# Minibinder variants against a Spiruromorpha I/LWEQ domain-containing protein

The target was an I/LWEQ domain-containing protein from Spiruromorpha.

Target sequence: MADEALMKSGLYVDAYNKVRLLQPDIADASNEIVEEAREIVNKLNTFSNATEAIIKTFDGLATIVEGEKIRAMSSRNALKTADTQHIAHEEQLQILIREREVELERLHAELESTQRQEYALKEYLQKFLSP

Starting binder sequence: MVPELEAATELGKEDIGDLRSLIRKNEAFDAAHGNEPQRMMATISRGLIGSLERQIEILEKLTEQQKAEEARAANS

Modelled complex:
Amino acid sequence: MADEALMKSGLYVDAYNKVRLLQPDIADASNEIVEEAREIVNKLNTFSNATEAIIKTFDGLATIVEGEKIRAMSSRNALKTADTQHIAHEEQLQILIREREVELERLHAELESTQRQEYALKEYLQKFLSP
Amino acid sequence: MVPELEAATELGKEDIGDLRSLIRKNEAFDAAHGNEPQRMMATISRGLIGSLERQIEILEKLTEQQKAEEARAANS
């Protein structure tokens, strides 16, 4: 009966005569596992910072690509008397740019979605580990 | 860009390894002592591994795209 209550709670309680959850050796093993979980949460923060920096870089690249499109359109107007070979080359480049933009937007959105899921699970783990 | 993508991928892979080790320890503790908080921690850790695996897949796809872009630019 007492062993069942201790096993069900399983929580570490301080040494100031509050409920001892487990035998000392077992409590030490539980504390080591909790400390490993805390270290992993810190490493997850490092990973999240790295992916956030990558997302910000993609936002900057999208801005640069839009500027290049505007310059290409302005250059095309200046070359309106150029032969059709030049116009066809510009159209081919615009197709390639659009294809890359679509793929980058898709991958960026997927990364943001999965990062939000990771953040929610990390926050839940932190609440679980909170004293 | 490629170095940053590869560094983030390695961080994610390291975290997955650590989470797998944590799961094994929590499940061994739960099997021996029936500790529900340890069982819950293992469940949360599995969810985190799933999220990290998806993020790593995306990072690896982005790395391959960026390498291809840099190769094309070098040949221009």
């Amino acid at each position: 009966m007492a062993d069942e209550a201790l096993m069900k709670s399983g929580l570490y309680v301080d040494a100031y005569n509050k409920v001892r959850l487990l035998q000392p050796d077992i409590a030490d093993a539980s504390n080591e596992i909790v400390e490993e979980a805390r270290e992993i949460v810190n490493k997850l923060n490092t990973f999240s910072n790295a992916t956030e920096a990558i997302i910000k870089t993609f936002d900057g690249l999208a801005t640069i690509v839009e500027g290049e499109k505007i310059r290409a359109m302005s250059s095309r107007n200046a070359l309106k008397t150029a032969d059709t070979q030049h116009i066809a080359h510009e159209e081919q480049l615009q197709i390639l740019i659009r294809e890359r933009e679509v793929e980058l937007e898709r991958l960026h959105a997927e990364l943001e979605s999965t990062q939000r899921q990771e953040y929610a699970l990390k926050e839940y783990l932190q609440k679980f580990l909170s004293p | 860009m490629v170095p940053e993508l590869e560094a983030a991928t390695e961080l994610g892979k390291e975290d997955i390894g650590d989470l797998r080790s944590l799961i094994r320890k929590n499940e061994a503790f739960d099997a021996a002592h029936g500790n529900e908080p340890q069982r819950m921690m293992a469940t949360i850790s599995r969810g985190l591994i799933g999220s990290l695996e998806r993020q790593i897949e995306i990072l690896e796809k982005l790395t391959e795209q960026q390498k291809a872009e840099e190769a094309r630019a070098a040949n221009s």

All structures and binding outcomes described here were predicted by computer, and none was measured.

## Binder helix 1 and its flanking loops

Trial 1 changed binder His33 to Arg and Asn35 to Tyr, a pair predicted to be damaging relative to the starting design, which remained the baseline. His33, in helix 1, had rested against target Ile26, while the loop residue Asn35 only grazed target Ser30. The variant could not be placed reliably on the target, so its contacts offered no explanation, and neither mutation could be singled out.

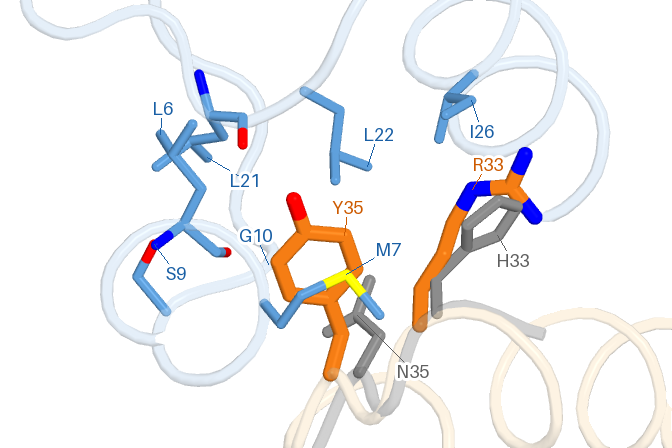
Binder His33 to Arg and Asn35 to Tyr, overlaid on the earlier pose, with old side chains in gray, new ones in orange and target residues including Leu21, Leu22 and Ile26 in blue. Dashes in these pictures mark polar contacts in a single prediction; a bond that most other predictions lack is treated as absent in the text.

In trial 2, binder Met1 to Leu was predicted to be damaging. The methionine, just ahead of helix 1, had lain against target Ile54, Thr57 and Phe58. Its flexible, unbranched chain may fit this largely hydrophobic patch better than leucine, although the variant's pose was too uncertain to confirm that.

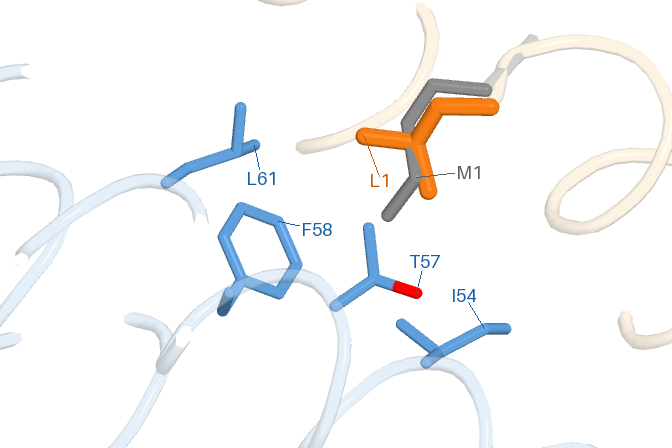
Binder Met1 to Leu beside target Ile54, Thr57, Phe58 and Leu61.

Trial 3, binder Asn26 to Ala in helix 1, was predicted to be strongly advantageous and became the baseline. Both side chains only brushed target Ile33, though binder Gln38 now also packed against that residue. So small a change in contacts hardly explained the gain. Alanine favors a helix much more than asparagine does, so it may have steadied the binder's own fold.

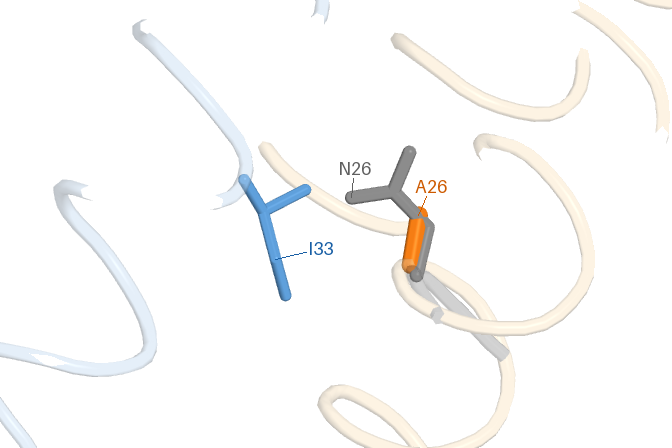
Binder Asn26 to Ala near target Ile33.

## The start of binder helix 2 and the edge of helix 1

Trial 4 combined binder Met40 to Ile with Met41 to Tyr, and the result was predicted to be damaging. In this early part of helix 2, Met40 had packed against target Phe128, whereas Ile40 found no lasting partner. Position 41 exchanged target Ala37 for Val34 and Phe128. A β-branched residue in the helix or a bulky ring at the interface could have been responsible, but the two were not tested separately.

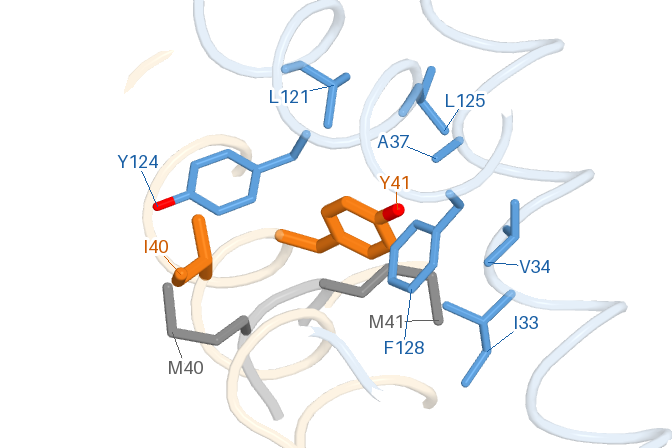
Binder Met40 to Ile and Met41 to Tyr among target residues including Val34, Ala37, Tyr124 and Phe128.

Binder Ser21 to Ala, in trial 5, was predicted to be tolerated, with no real change from the baseline. Neither side chain at this helix 1 position kept a steady hold on the target, so removing the hydroxyl presumably cost little. Ser21 was retained.

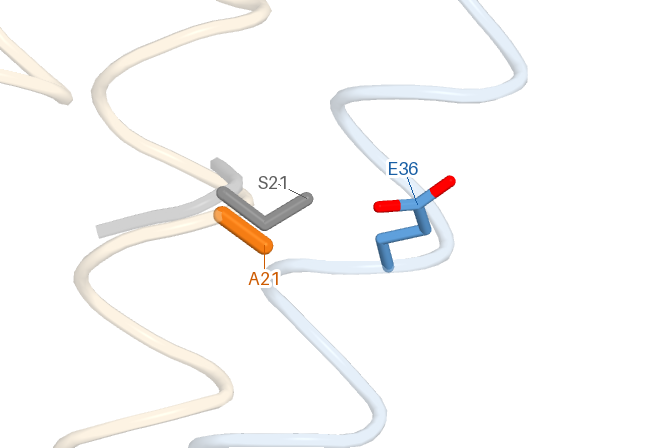
Binder Ser21 to Ala near target Glu36.

Trial 6 shortened binder Ile44 to Ala and was predicted to be damaging. From helix 2, the isoleucine had reached a hydrophobic cluster of target Tyr124, Leu125 and Phe128. Alanine made no persistent contact, which suggested that a larger nonpolar side chain was needed to span the gap.

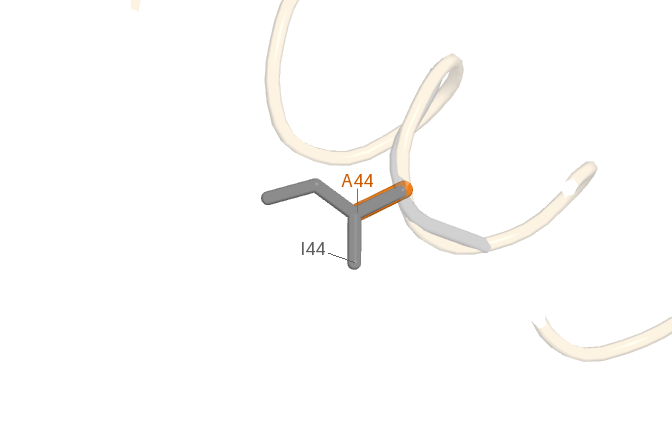
Binder Ile44 to Ala, with the old binder overlaid on the new pose and no target residue near enough to be drawn.

## The surfaces around target Phe47 and Glu110

In trial 7, binder Asp15 to Ile and Ile58 to His were together predicted to be advantageous, and both entered the baseline. In helix 1, Ile15 kept the aspartate's contacts with target Lys43 and Leu44 and added Phe47, plausibly because a hydrocarbon suits that surface better than a carboxylate. In helix 2, Ile58 had packed against target Glu110 and Leu111, while His58 lay against target Arg106 and Leu107 and hydrogen-bonded to Glu103.

Distant contacts shifted too: binder Lys25 gained a salt bridge to target Glu32, and binder Met40 left target Phe128. The benefit could not be assigned to either mutation alone.

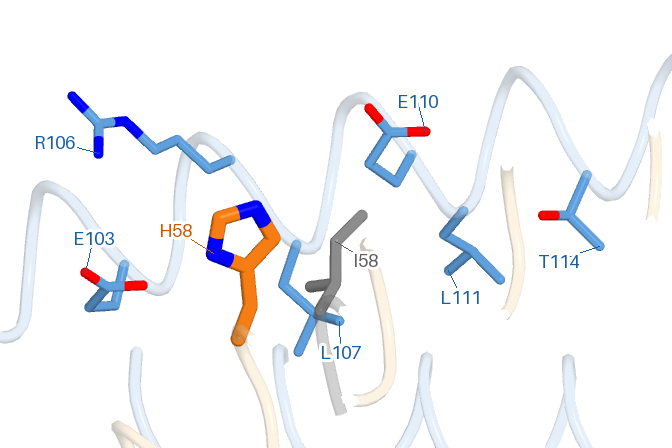
Binder Ile58 to His with target residues including Glu103, Arg106, Leu107 and Glu110.

Trial 8 paired binder Ala26 to Ser with Arg54 to Lys. The pair was predicted to be tolerated without benefit and was not kept. Ser26, small like alanine, still only skimmed target Ile33. In helix 2, Lys54 stayed against target Glu110 but lacked the arginine's salt bridge. That bridge may have been dispensable, or offset by new contacts such as a hydrogen bond from the backbone of binder Gly47 to target Gln117.

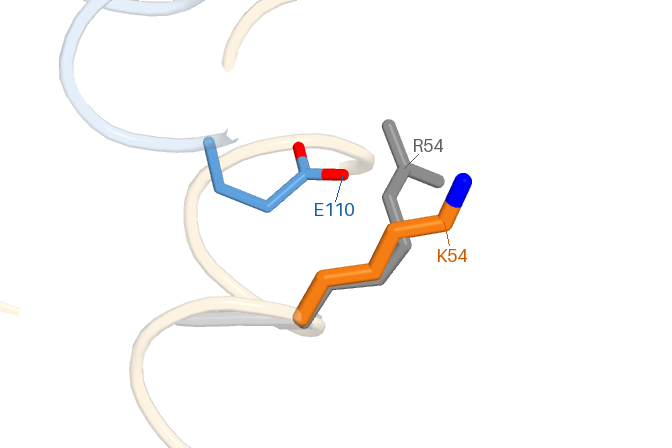
Binder Arg54 to Lys next to target Glu110.

## The early turns of binder helix 1

The prediction for trial 9, binder Glu14 to Met, was neutral, and the baseline stood. Glutamate had formed a salt bridge with target Lys43, which methionine scarcely reached. Binder Ser51 meanwhile traded hydrogen bonds to target Ser113 and Gln117 for others to Glu110 and Thr114. Salt bridges open to water often contribute little, which may explain why this one could be spared.

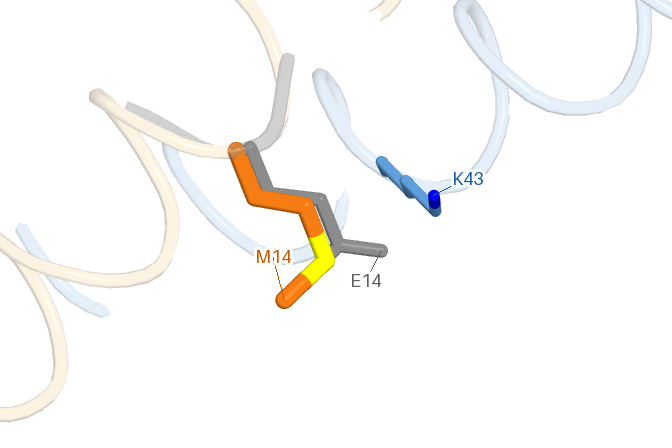
Binder Glu14 to Met next to target Lys43.

Trial 10 trimmed binder Leu5 to Ala, which was predicted to be tolerated but no improvement. Leucine had covered target Ile54 and Phe58, and alanine kept only a glancing contact with Ile54. Binder Met1 also lost target Ile54, but binder Leu59 picked it up, perhaps compensating. Leu5 stayed in the baseline.

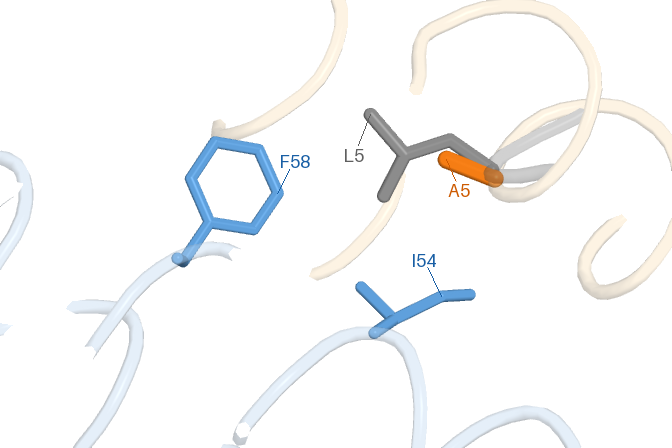
Binder Leu5 to Ala beside target Ile54 and Phe58.

With binder Leu11 to Asn, trial 11 was predicted to be neutral and was not carried forward. Packing against target Thr46 and Phe47 dwindled to a light touch on Phe47, and binder Lys25 lost its salt bridge to target Glu32. Binder Leu22 regained contact with target Glu36, but the contacts did not clearly explain why the losses cost so little.

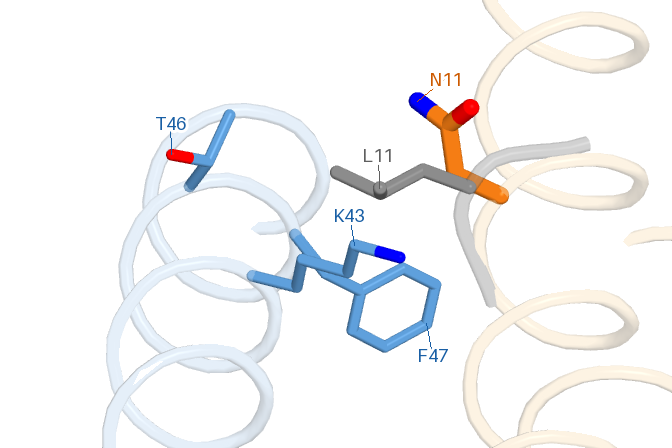
Binder Leu11 to Asn with target Lys43, Thr46 and Phe47.

## Binder helix 2 opposite target Ser30 and Thr114

Trial 12 changed binder Gln38 to Met and Gln55 to Arg, a combination predicted to be tolerated that left the baseline as it was. Met38 gave up the glutamine's hydrogen bond to target Ser30 and packed against target Ser30, Ile33 and Phe128. Arg55 lost target Glu110 but reached Leu111 and hydrogen-bonded to Thr51. It also preserved the packing against target Phe47 and Leu107 and a hydrogen bond to Thr114. Binder Leu48 lost some packing, so gains and losses may have balanced.

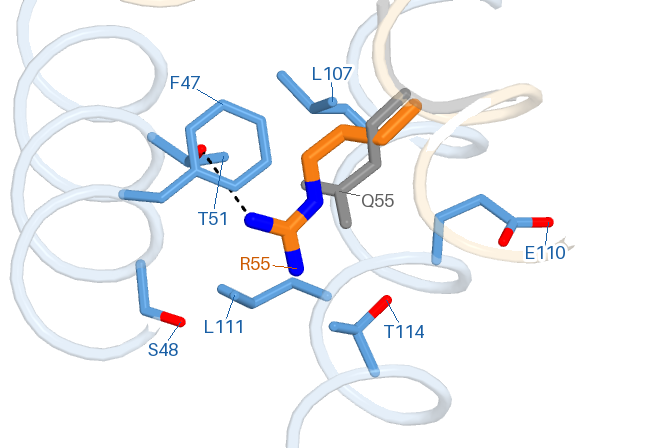
Binder Gln55 to Arg among target residues including Phe47, Thr51, Leu107 and Thr114.

Binder Gln38 to Tyr was predicted to be neutral in trial 13 and was not adopted. Tyrosine reproduced both the hydrogen bond to target Ser30 and the contact with target Ile33, while adding packing against Ser30 and Phe128. Covering more of the target with a large ring apparently brought no net benefit.

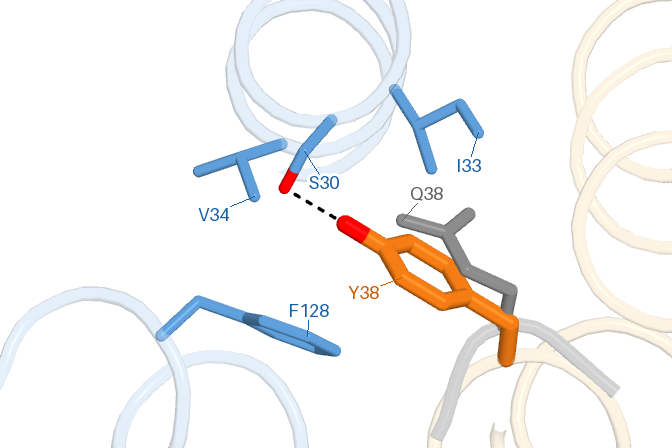
Binder Gln38 to Tyr with target Ser30, Ile33, Val34 and Phe128.

In trial 14, binder Gln38 to Ala was predicted to be strongly advantageous, and this variant became the baseline. Alanine let go of target Ser30 and Ile33 and sat against target Phe128. Binder Phe29 and Asn35 also closed on that ring, and binder Ser21 gained a hydrogen bond to target Glu36.

Methionine and tyrosine at position 38 had touched target Phe128 in variants that showed no gain, so that contact alone was an unlikely cause. More probably, a small, helix-favoring residue left room for its binder neighbors to gather around the ring.

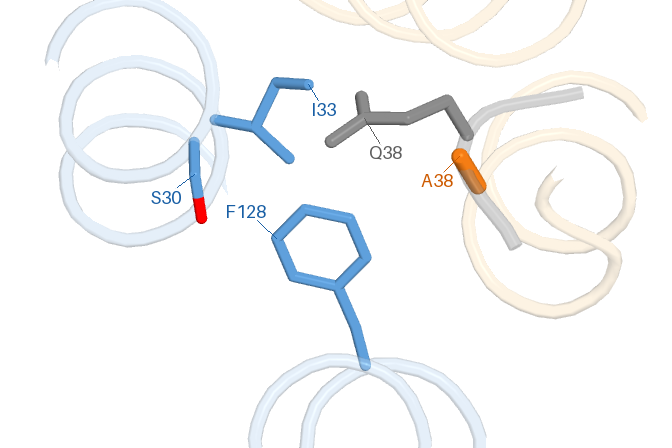
Binder Gln38 to Ala with target Ser30, Ile33 and Phe128.

## The target stretch from Glu36 to Phe58

Trial 15, binder Asp18 to Trp, was predicted to be tolerated without improving on the baseline. The helix 1 aspartate had touched target Ile40 and formed a salt bridge with target Lys43. Tryptophan spread across target Glu36, Glu39, Ile40 and Lys43, and its broader packing may have just repaid the lost charge pairing. Asp18 was kept.

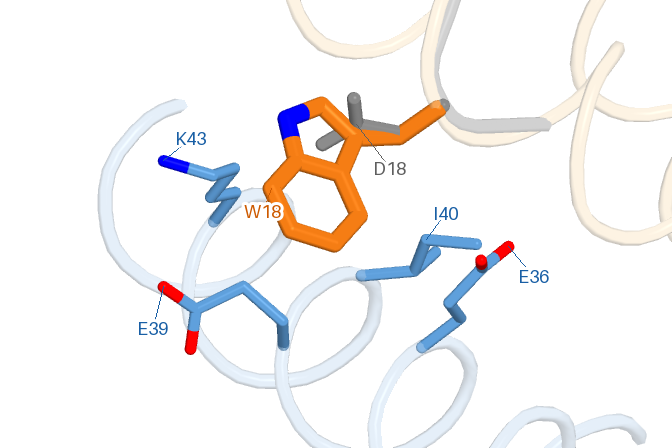
Binder Asp18 to Trp with target Glu36, Glu39, Ile40 and Lys43.

Changing binder Glu4 to Tyr in trial 16 was predicted to be neutral, so the glutamate remained. Near the start of helix 1, both side chains merely grazed target Ile54. The position probably lay too far toward the rim for an aromatic ring to add useful packing.

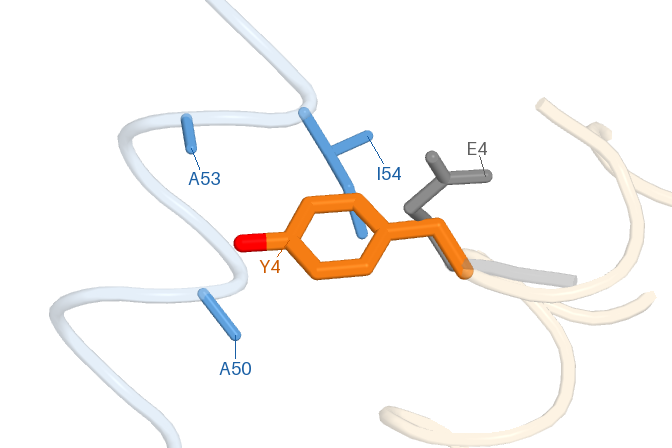
Binder Glu4 to Tyr near target Ala50, Ala53 and Ile54.

Trial 17 introduced binder Leu5 to Glu and Leu48 to Glu, which together were predicted to be damaging. Glu5 still lay against target Ile54 and Phe58. In helix 2, Glu48 kept target Leu44 and Gln117 but lost the packing against Thr114 and the backbone hydrogen bond to Gln117. Both mutations put a carboxylate against hydrophobic side chains, where shedding water is costly. Since position 5 had accepted alanine, losing that leucine was unlikely to be the whole cause, but either new charge could have done the harm.

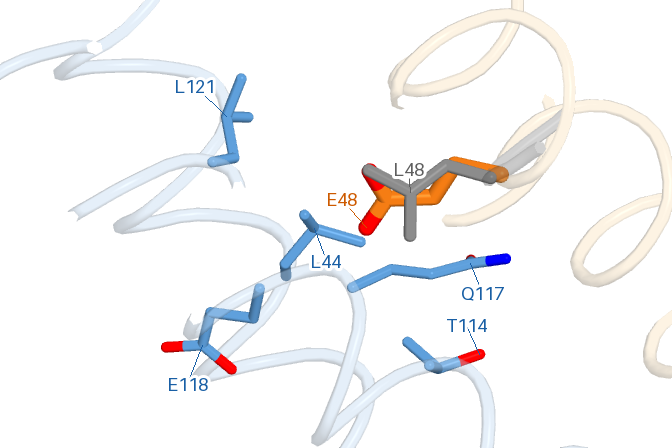
Binder Leu48 to Glu among target residues including Leu44, Thr114, Gln117 and Glu118.

For trial 18, binder Leu52 to Met was predicted to be tolerated, with no gain, and was not kept. The helix 2 leucine had touched target Leu44 and Phe47, while methionine held only Phe47. A nonpolar side chain of similar size against that ring seemed sufficient.

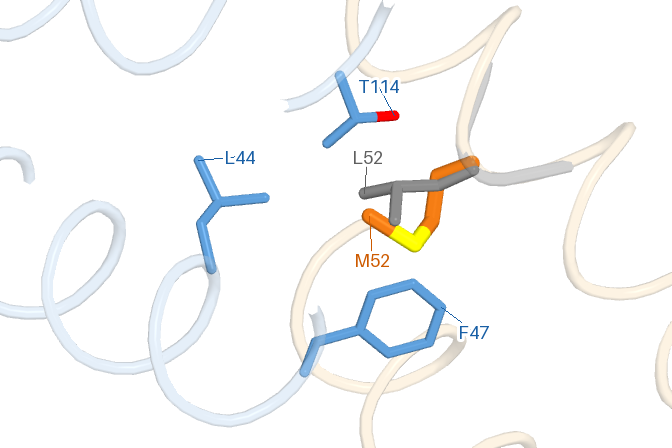
Binder Leu52 to Met with target Leu44, Phe47 and Thr114.

## The whole interface

The best design was the trial 14 variant, predicted to be far better than the start. It carried binder Asp15 to Ile, Asn26 to Ala, Gln38 to Ala and Ile58 to His.

Final binder sequence: MVPELEAATELGKEIIGDLRSLIRKAEAFDAAHGNEPARMMATISRGLIGSLERQIEHLEKLTEQQKAEEARAANS

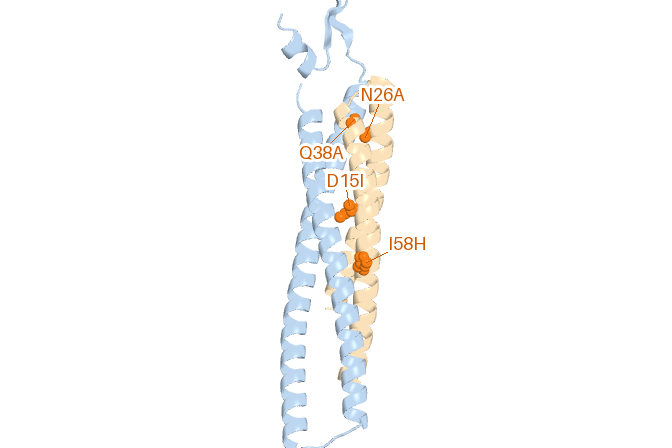
The final complex, with the target in pale blue, the binder in pale orange and the side chains that differ from the start as orange spheres.

The predictions favored nonpolar binder side chains on the target's hydrophobic patches. Binder Met1 covered target Ile54 and Phe58, binder Ile15, Leu48 and Leu52 shared the patch at target Leu44 and Phe47, and binder Met41 and Ile44 met target Leu121 and Tyr124. Small residues were preferred at binder positions 26 and 38, where alanine gave the largest predicted gains, probably through helix stability and a closer fit around target Phe128.

Polar partners lined the target's charged surface, with binder His58 and Lys61 at target Glu103 and binder Arg54 at target Glu110, although His58 was shown to be favorable only together with Ile15. Binder positions 4, 5, 11, 14, 18, 21 and 52 each accepted a substitution, and neither salt bridge to target Lys43 appeared essential by itself.

The predictions argued against shortening binder Ile44 to Ala or changing Met1 to Leu. They also disfavored three binder pairs whose mutations were never tested apart: Arg33 with Tyr35, Ile40 with Tyr41, and glutamates at positions 5 and 48, where both faced hydrophobic target residues.